# Design review: a nanobody against a DUF2693 domain-containing protein

The starting design is a 113-residue nanobody (VHH) that the prediction cannot place on its target with any confidence. The target is a DUF2693 domain-containing protein from a Flavobacteriales bacterium, and the sequence used may be just one domain of it.

Target sequence: MNLVKETVAQMKGIPEEKELVEALQKAIFEITFNKLDGEERIMTCTKITDMIPEESRPKTDKKAKEGTVTVWDINAKGWRSFRYDRVTKAVPCIF

Starting binder: DVQLVESGGGLVQPGGSLRLSCAASESSLSGYNVAWYRQGPGEQRELVAVIITDGNTLYADSVKGRFTISRDNAKNMVYLLMSNLRPEDTAVYYCNRSYPAPWGQGTQVTVSS

Backbone model:
């Protein structure tokens, strides 16, 4: 818990995939990634369960496909997935 | 350097209300997401409420329906209105923003009969 918060506070580059997923469970991020069509997307997102509307929370322990990250898009008010290997920037917005 | 200052805490009975204030020195809060956190005795600091630059808000389940985060850009202030307070809301409350500043001293909220 404290180590994850310290890692989020000190993040200056793109963390390893596992570390990013763990940090998303504790914080809100601005994630920049390239879509398959080459378009750059900037998304404010989180995996903090308590911050997701109750009716939208996952009802099962479905695991993400290898190489993808599934997050709650705060502005679109919906779930989104992106490929980790297409991320160009990951900035914690709220600790 | 930006410095965050929390205020408005105090001793209050269960069911009572308080309004906390978050001020920033040498910087405007209007361009940032701002959040309130709290840390209870022997507990880790936890996220309570967030206000996004577009005005959207998010709340932890434990405070939904009781707490309201708001912002007044003209006064450069962010507030947390806490209603129907319970003993488990007792904590030191802190604010911070996106692109975080150093933590302030916080403001103590104590809910006790």
């Amino acid at each position: 818990m404290n180590l994850v918060k310290e890692t989020v506070a000190q993040m200056k580059g793109i963390p390893e995939e596992k570390e990013l997923v763990e940090a998303l469970q504790k914080a809100i991020f601005e994630i920049t990634f390239n879509k398959l069509d080459g378009e750059e997307r900037i998304m404010t997102c989180t995996k903090i369960t308590d911050m997701i509307p109750e009716e939208s929370r996952p009802k099962t322990d479905k695991k993400a496909k290898e190489g993808t990250v599934t997050v709650w898009d705060i502005n679109a008010k919906g779930w989104r997935s992106f490929r980790y290997d297409r991320v160009t920037k990951a900035v914690p917005c709220i600790f | 350097d930006v410095q965050l200052v929390e205020s408005g805490g105090g001793l209050v009975q269960p069911g009572g209300s308080l309004r906390l204030s978050c001020a920033a020195s040498e910087s405007s809060l209007s361009g940032y997401n701002v959040a309130w956190y709290r840390q209870g005795p022997g507990e880790q600091r936890e996220l309570v409420a967030v206000i996004i630059t577009d005005g959207n808000t998010l709340y932890a389940d434990s405070v939904k329906g009781r707490f309201t985060i708001s912002r007044d850009n003209a006064k450069n202030m962010v507030y947390l209105l806490m209603s129907n307070l319970r003993p488990e809301d007792t904590a030191v409350y802190y604010c911070n923003r996106s692109y975080p500043a150093p933590w302030g001293q916080g403001t103590q909220v104590t809910v006790s009969s």

All structures and outcomes here are computed, not measured. Residues are numbered sequentially along each chain, without an antibody numbering scheme, and every replacement is in the binder.

1. T53→K, in CDR2, ranks far higher than the starting design. The nanobody now has a defined position, with K53 just reaching target E30. A long, positive side chain suits an acidic neighbor, though so light a contact hardly explains so large a gain. This becomes the best design so far.

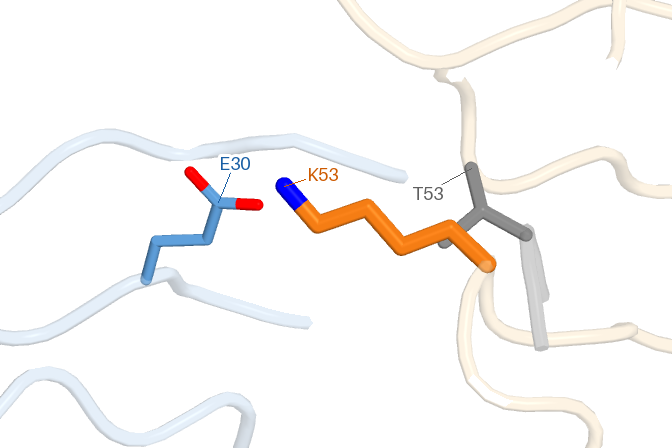
T53→K beside target E30, with the old side chain in gray, the new one in orange and target residues in blue. Throughout, dashed lines are the polar contacts of just the one model drawn; the text goes by what most predictions agree on, which may be fewer bonds.

2. N56→S, in CDR2, leaves predicted binding about level. The asparagine hydrogen-bonds to target N75 and the backbone of target I74, while the shorter serine only grazes those residues and K77. The bonds seem to add little here, and N56 stays.

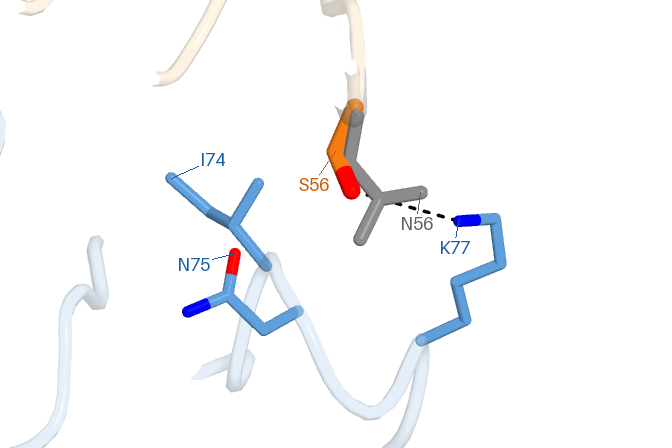
N56→S with target I74, N75 and K77.

3. With I52→N + N56→Y + L58→F, all in CDR2, the design falls far behind in the prediction and loses its defined position. Beforehand, binder I52 rests against target I74, L58 against target M51 and I74, and N56 hydrogen-bonds to the I74–N75 loop. A polar group on this hydrophobic patch or crowding by the new rings could be responsible. None is kept.

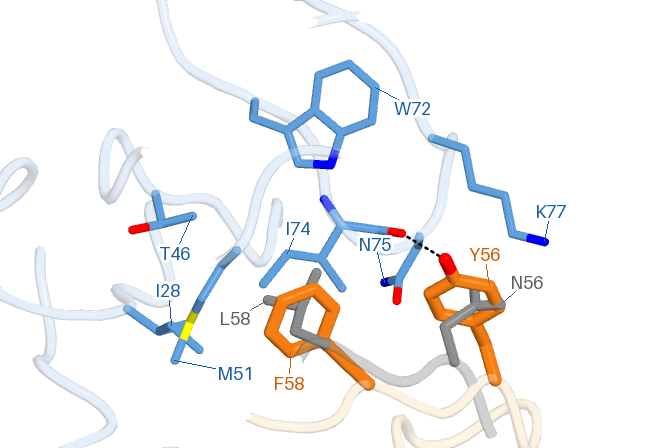
N56→Y + L58→F with target I28, T46, M51, W72, I74, N75 and K77.

4. I52→L is predicted to bind more weakly. Isoleucine sits snugly against target I74, whereas leucine only brushes target T44, I74 and N75. The two are equal in size but branch differently, and leucine appears to fit less well in this version of CDR2. I52 stays.

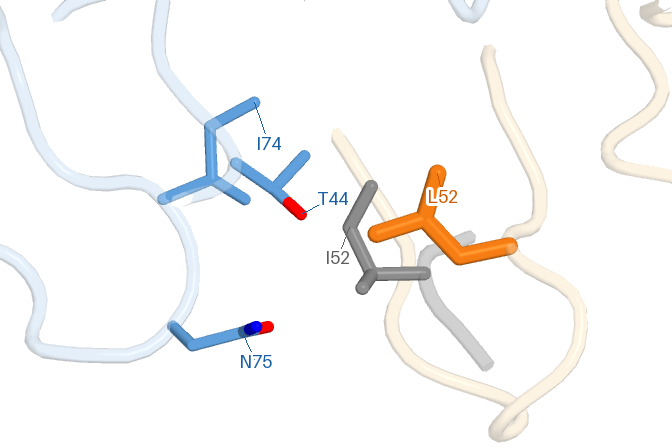
I52→L with target T44, I74 and N75.

5. Y99→V, in CDR3, makes the modelled interaction weaker. The tyrosine lies against target V91, but valine makes no consistent contact, probably because it is too short. Y99 is retained.

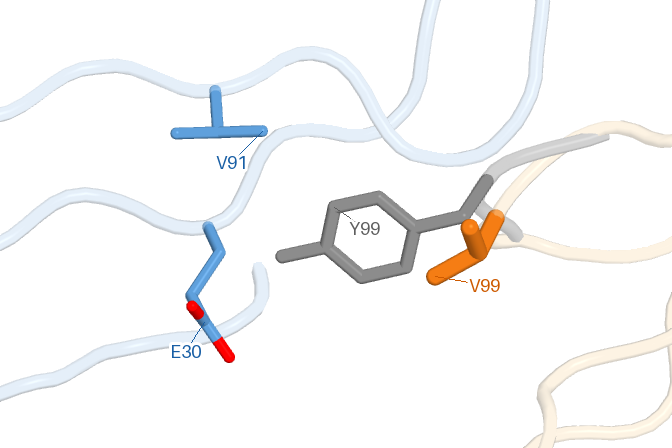
Y99→V with target E30 and V91.

6. N33→H, in CDR1, comes out ahead in the prediction. Asparagine rests against target I94 alone. Histidine keeps that contact, adds target T44 and C93, and hydrogen-bonds to target E30. Its ring offers both a flat face and a hydrogen-bond donor, which plausibly suits strands where nonpolar and acidic residues meet. H33 joins K53 in the best design so far.

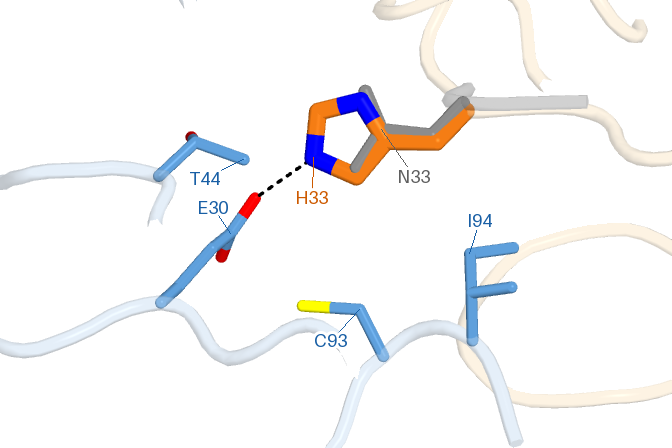
N33→H with target E30, T44, C93 and I94.

7. For I52→L + D54→G + N56→S, in CDR2, predicted binding is stronger. L52 lies against target T44 and I74, as isoleucine does before the change. G54 gives up the aspartate's hydrogen bond and contact with target N75. S56 loses the asparagine's bonds to the target backbone but still hydrogen-bonds to N75 and now nestles against it. Binder K53 also loses a salt bridge with target E30, and binder R45 a backbone hydrogen bond to target K5.

These mostly lost contacts do not explain the gain. Neither I52→L nor N56→S helps alone in the earlier designs, so glycine may let the loop settle differently, or H33 may have changed what fits. All three replacements are carried forward.

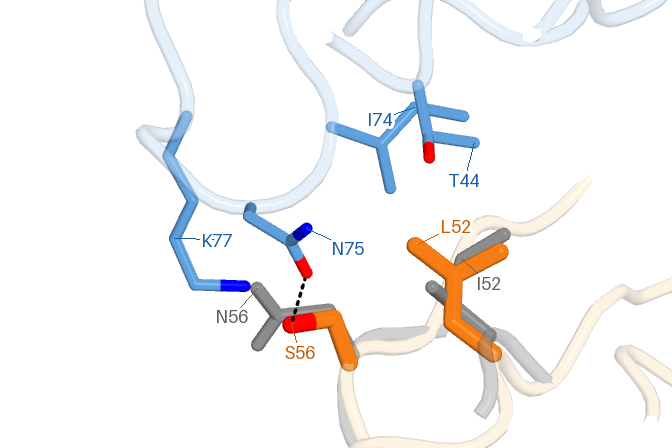
I52→L + N56→S with target T44, I74, N75 and K77.

8. A35→E, in CDR1, ranks far lower. The alanine's methyl group sits against target I94, and with glutamate the model no longer settles on a binding position. A larger, charged side chain probably cannot be buried against that hydrophobic residue. A35 stays.

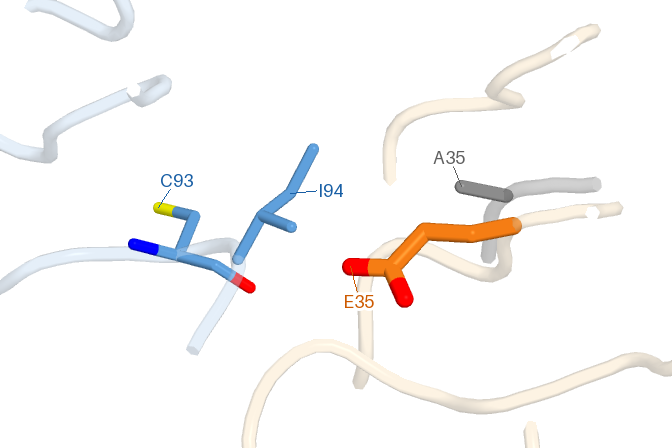
A35→E with target C93 and I94.

9. L58→I makes little difference to predicted binding. Both side chains rest against target M51 and I74, so this spot appears to accept either branching pattern. L58 is retained.

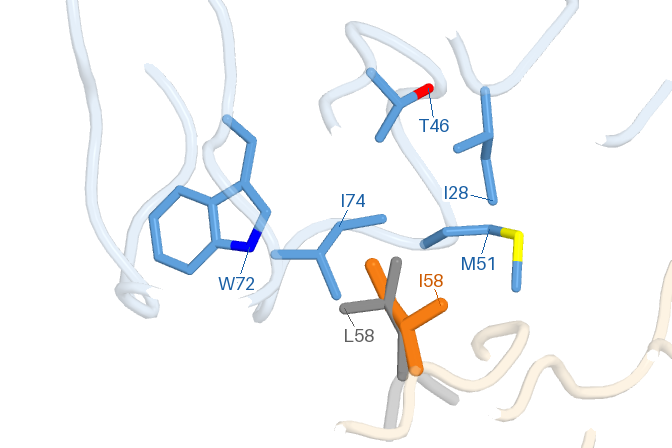
L58→I with target I28, T46, M51, W72 and I74.

10. P100→G, in CDR3, ranks about the same. Glycine loses most of the proline's contact with target F95, but binder Y99 gains a contact and a backbone-to-backbone hydrogen bond with target C93. The loss and gain may cancel, and P100 stays.

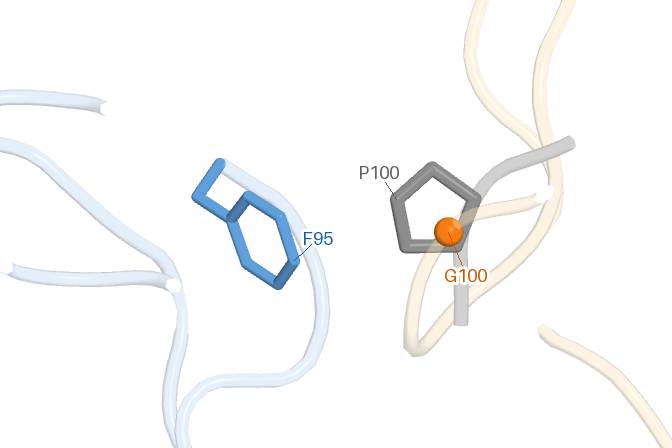
P100→G with target F95.

11. With S56→N, predicted binding is weaker. Both residues hydrogen-bond to target N75, but only serine also fits closely against it. Since the two are level in design 2, the preference for serine seems to depend on the surrounding replacements. S56 is kept.

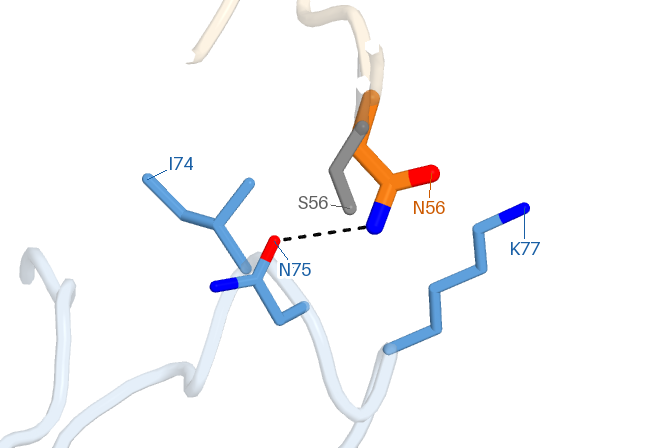
S56→N with target I74, N75 and K77.

12. V50→L + R97→Y + P100→G, spanning CDR2 and CDR3, comes out behind in the prediction. Binder position 50 still rests against target I28 and I94, and position 97 still only skims target C93 and I94. G100 leaves target F95 and grazes C93. Binder Y99 again gains its contact and backbone bond with C93, while binder H33 loses touch with that residue. P100→G is neutral alone, so the cost may lie in the bulkier L50 or Y97, or in the combination. None is adopted.

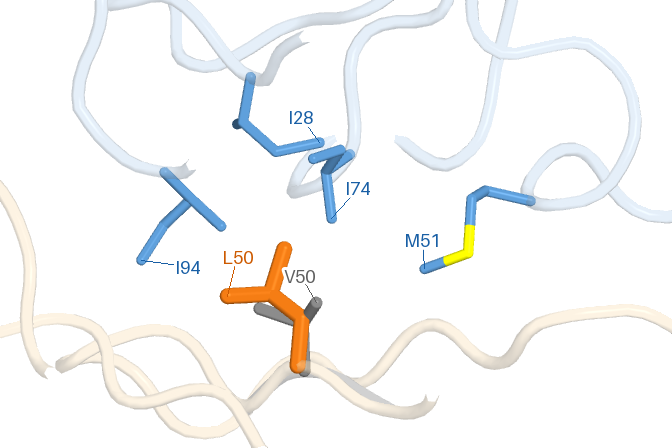
V50→L with target I28, M51, I74 and I94.

13. S56→N + R97→L + S98→P is predicted to bind far more weakly. N56 again keeps the hydrogen bond to target N75 without the close fit. In CDR3, L97 loses the arginine's light contact with target C93 and I94, P98 stays against C93, and binder P100 comes away from target F95. The drop exceeds that of S56→N alone, suggesting that the CDR3 replacements add to it, perhaps because proline constrains the backbone. The best design so far is unchanged.

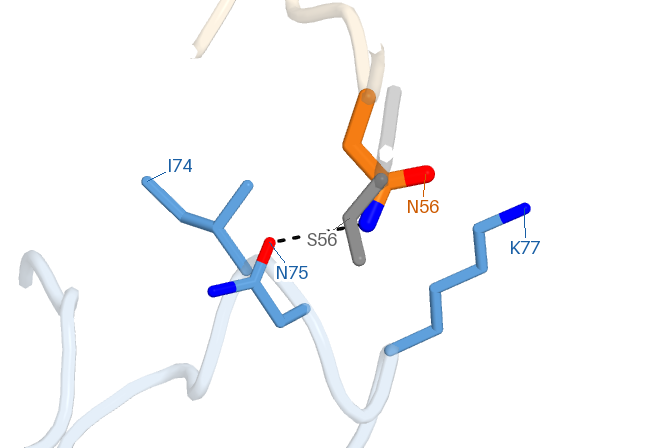
S56→N with target I74, N75 and K77.

14. Under L52→I + L58→I + S98→V, the modelled interaction gets much weaker. Both isoleucines keep the leucines' partners: target T44 and I74 for position 52, and M51 and I74 for position 58. V98 only grazes target C93, where serine sits closely. Binder Y99 takes over target F95 from P100, and binder K53 regains its salt bridge with target E30. As L58→I is neutral alone, a shifted CDR3 or a poorer fit of I52 in this loop may be the cause. All three are dropped.

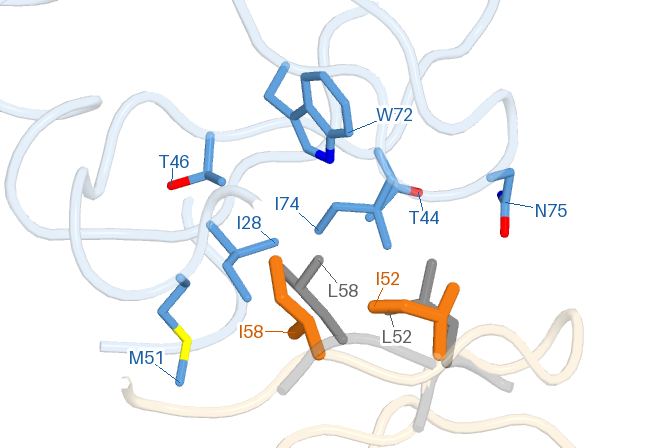
L52→I + L58→I with target I28, T44, T46, M51, W72, I74 and N75.

15. L52→Y + R97→I + S98→V ranks far lower. With no reliable placement, the contacts of L52 with target T44 and I74, R97 with target C93 and I94, and S98 with C93 can no longer be traced. Tyrosine may be too large for its spot, and S98→V again accompanies a steep drop, but no replacement is isolated. None is carried forward.

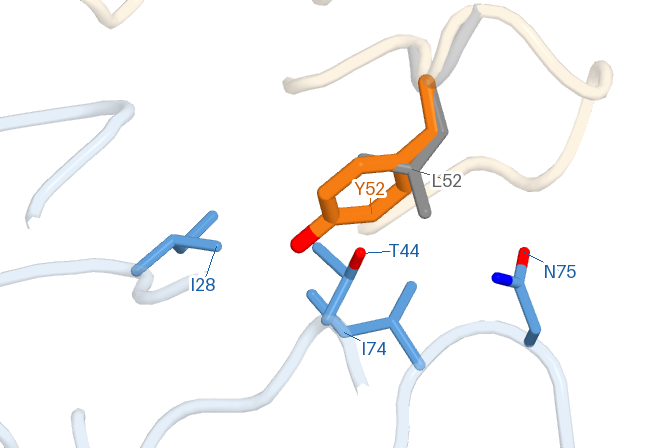
L52→Y, with the variant laid onto the earlier design's pose, beside target I28, T44, I74 and N75.

16. Y59→I, in CDR2, leaves the modelled interaction essentially unchanged. Either residue only brushes target D50 and M51, though binder S56 gains a contact with target I74. Position 59 appears peripheral, and Y59 stays.

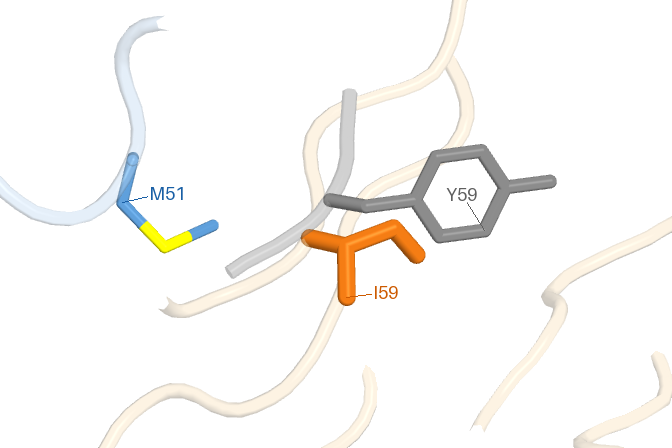
Y59→I with target M51.

The best design overall is design 7, carrying N33→H + I52→L + T53→K + D54→G + N56→S. It ranks far higher than the start and has a confidently predicted interface.

Final binder: DVQLVESGGGLVQPGGSLRLSCAASESSLSGYHVAWYRQGPGEQRELVAVILKGGSTLYADSVKGRFTISRDNAKNMVYLLMSNLRPEDTAVYYCNRSYPAPWGQGTQVTVSS

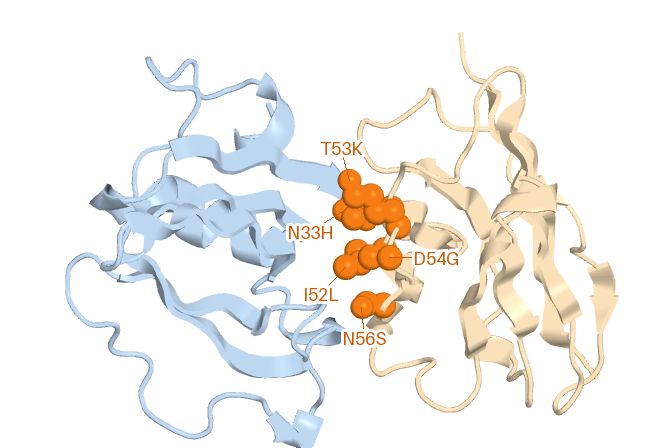
The whole final complex, with the target in pale blue, the binder in pale orange and the side chains that differ from the start as orange spheres.

Against this target, the predictions favor compact nonpolar side chains over a largely hydrophobic surface. Binder A35 and V50 cover target I94, with V50 also reaching I28. Binder L52 meets target T44 and I74, and leucine or isoleucine at 58 meets M51 and I74. The framework contributes too, although no replacement tests it: binder Y37 lies against target F95, L47 against M51 and I94, and D61 forms a backbone hydrogen bond with target D50 and a salt bridge with R57.

Around that surface, the predictions favor histidine at 33 to bond with target E30 while covering C93 and I94, and a small serine at 56 against target N75, in a loop that also carries L52 and G54. Lysine at 53 gives the large initial gain, although its salt bridge is absent from the final interface. In CDR3, S98 rests against target C93 and P100 against F95, with glycine tolerated at 100. Tyrosine is preferred over valine at 99, though that comparison comes from an earlier design.

The predictions argue most directly against glutamate at 35 and a return to asparagine at 56 in the final loop. Polar or aromatic residues at 52, added bulk at 50, 56 or 58, and replacements at 97 or 98 appear only in combinations that rank lower, so they call for caution without being individually ruled out.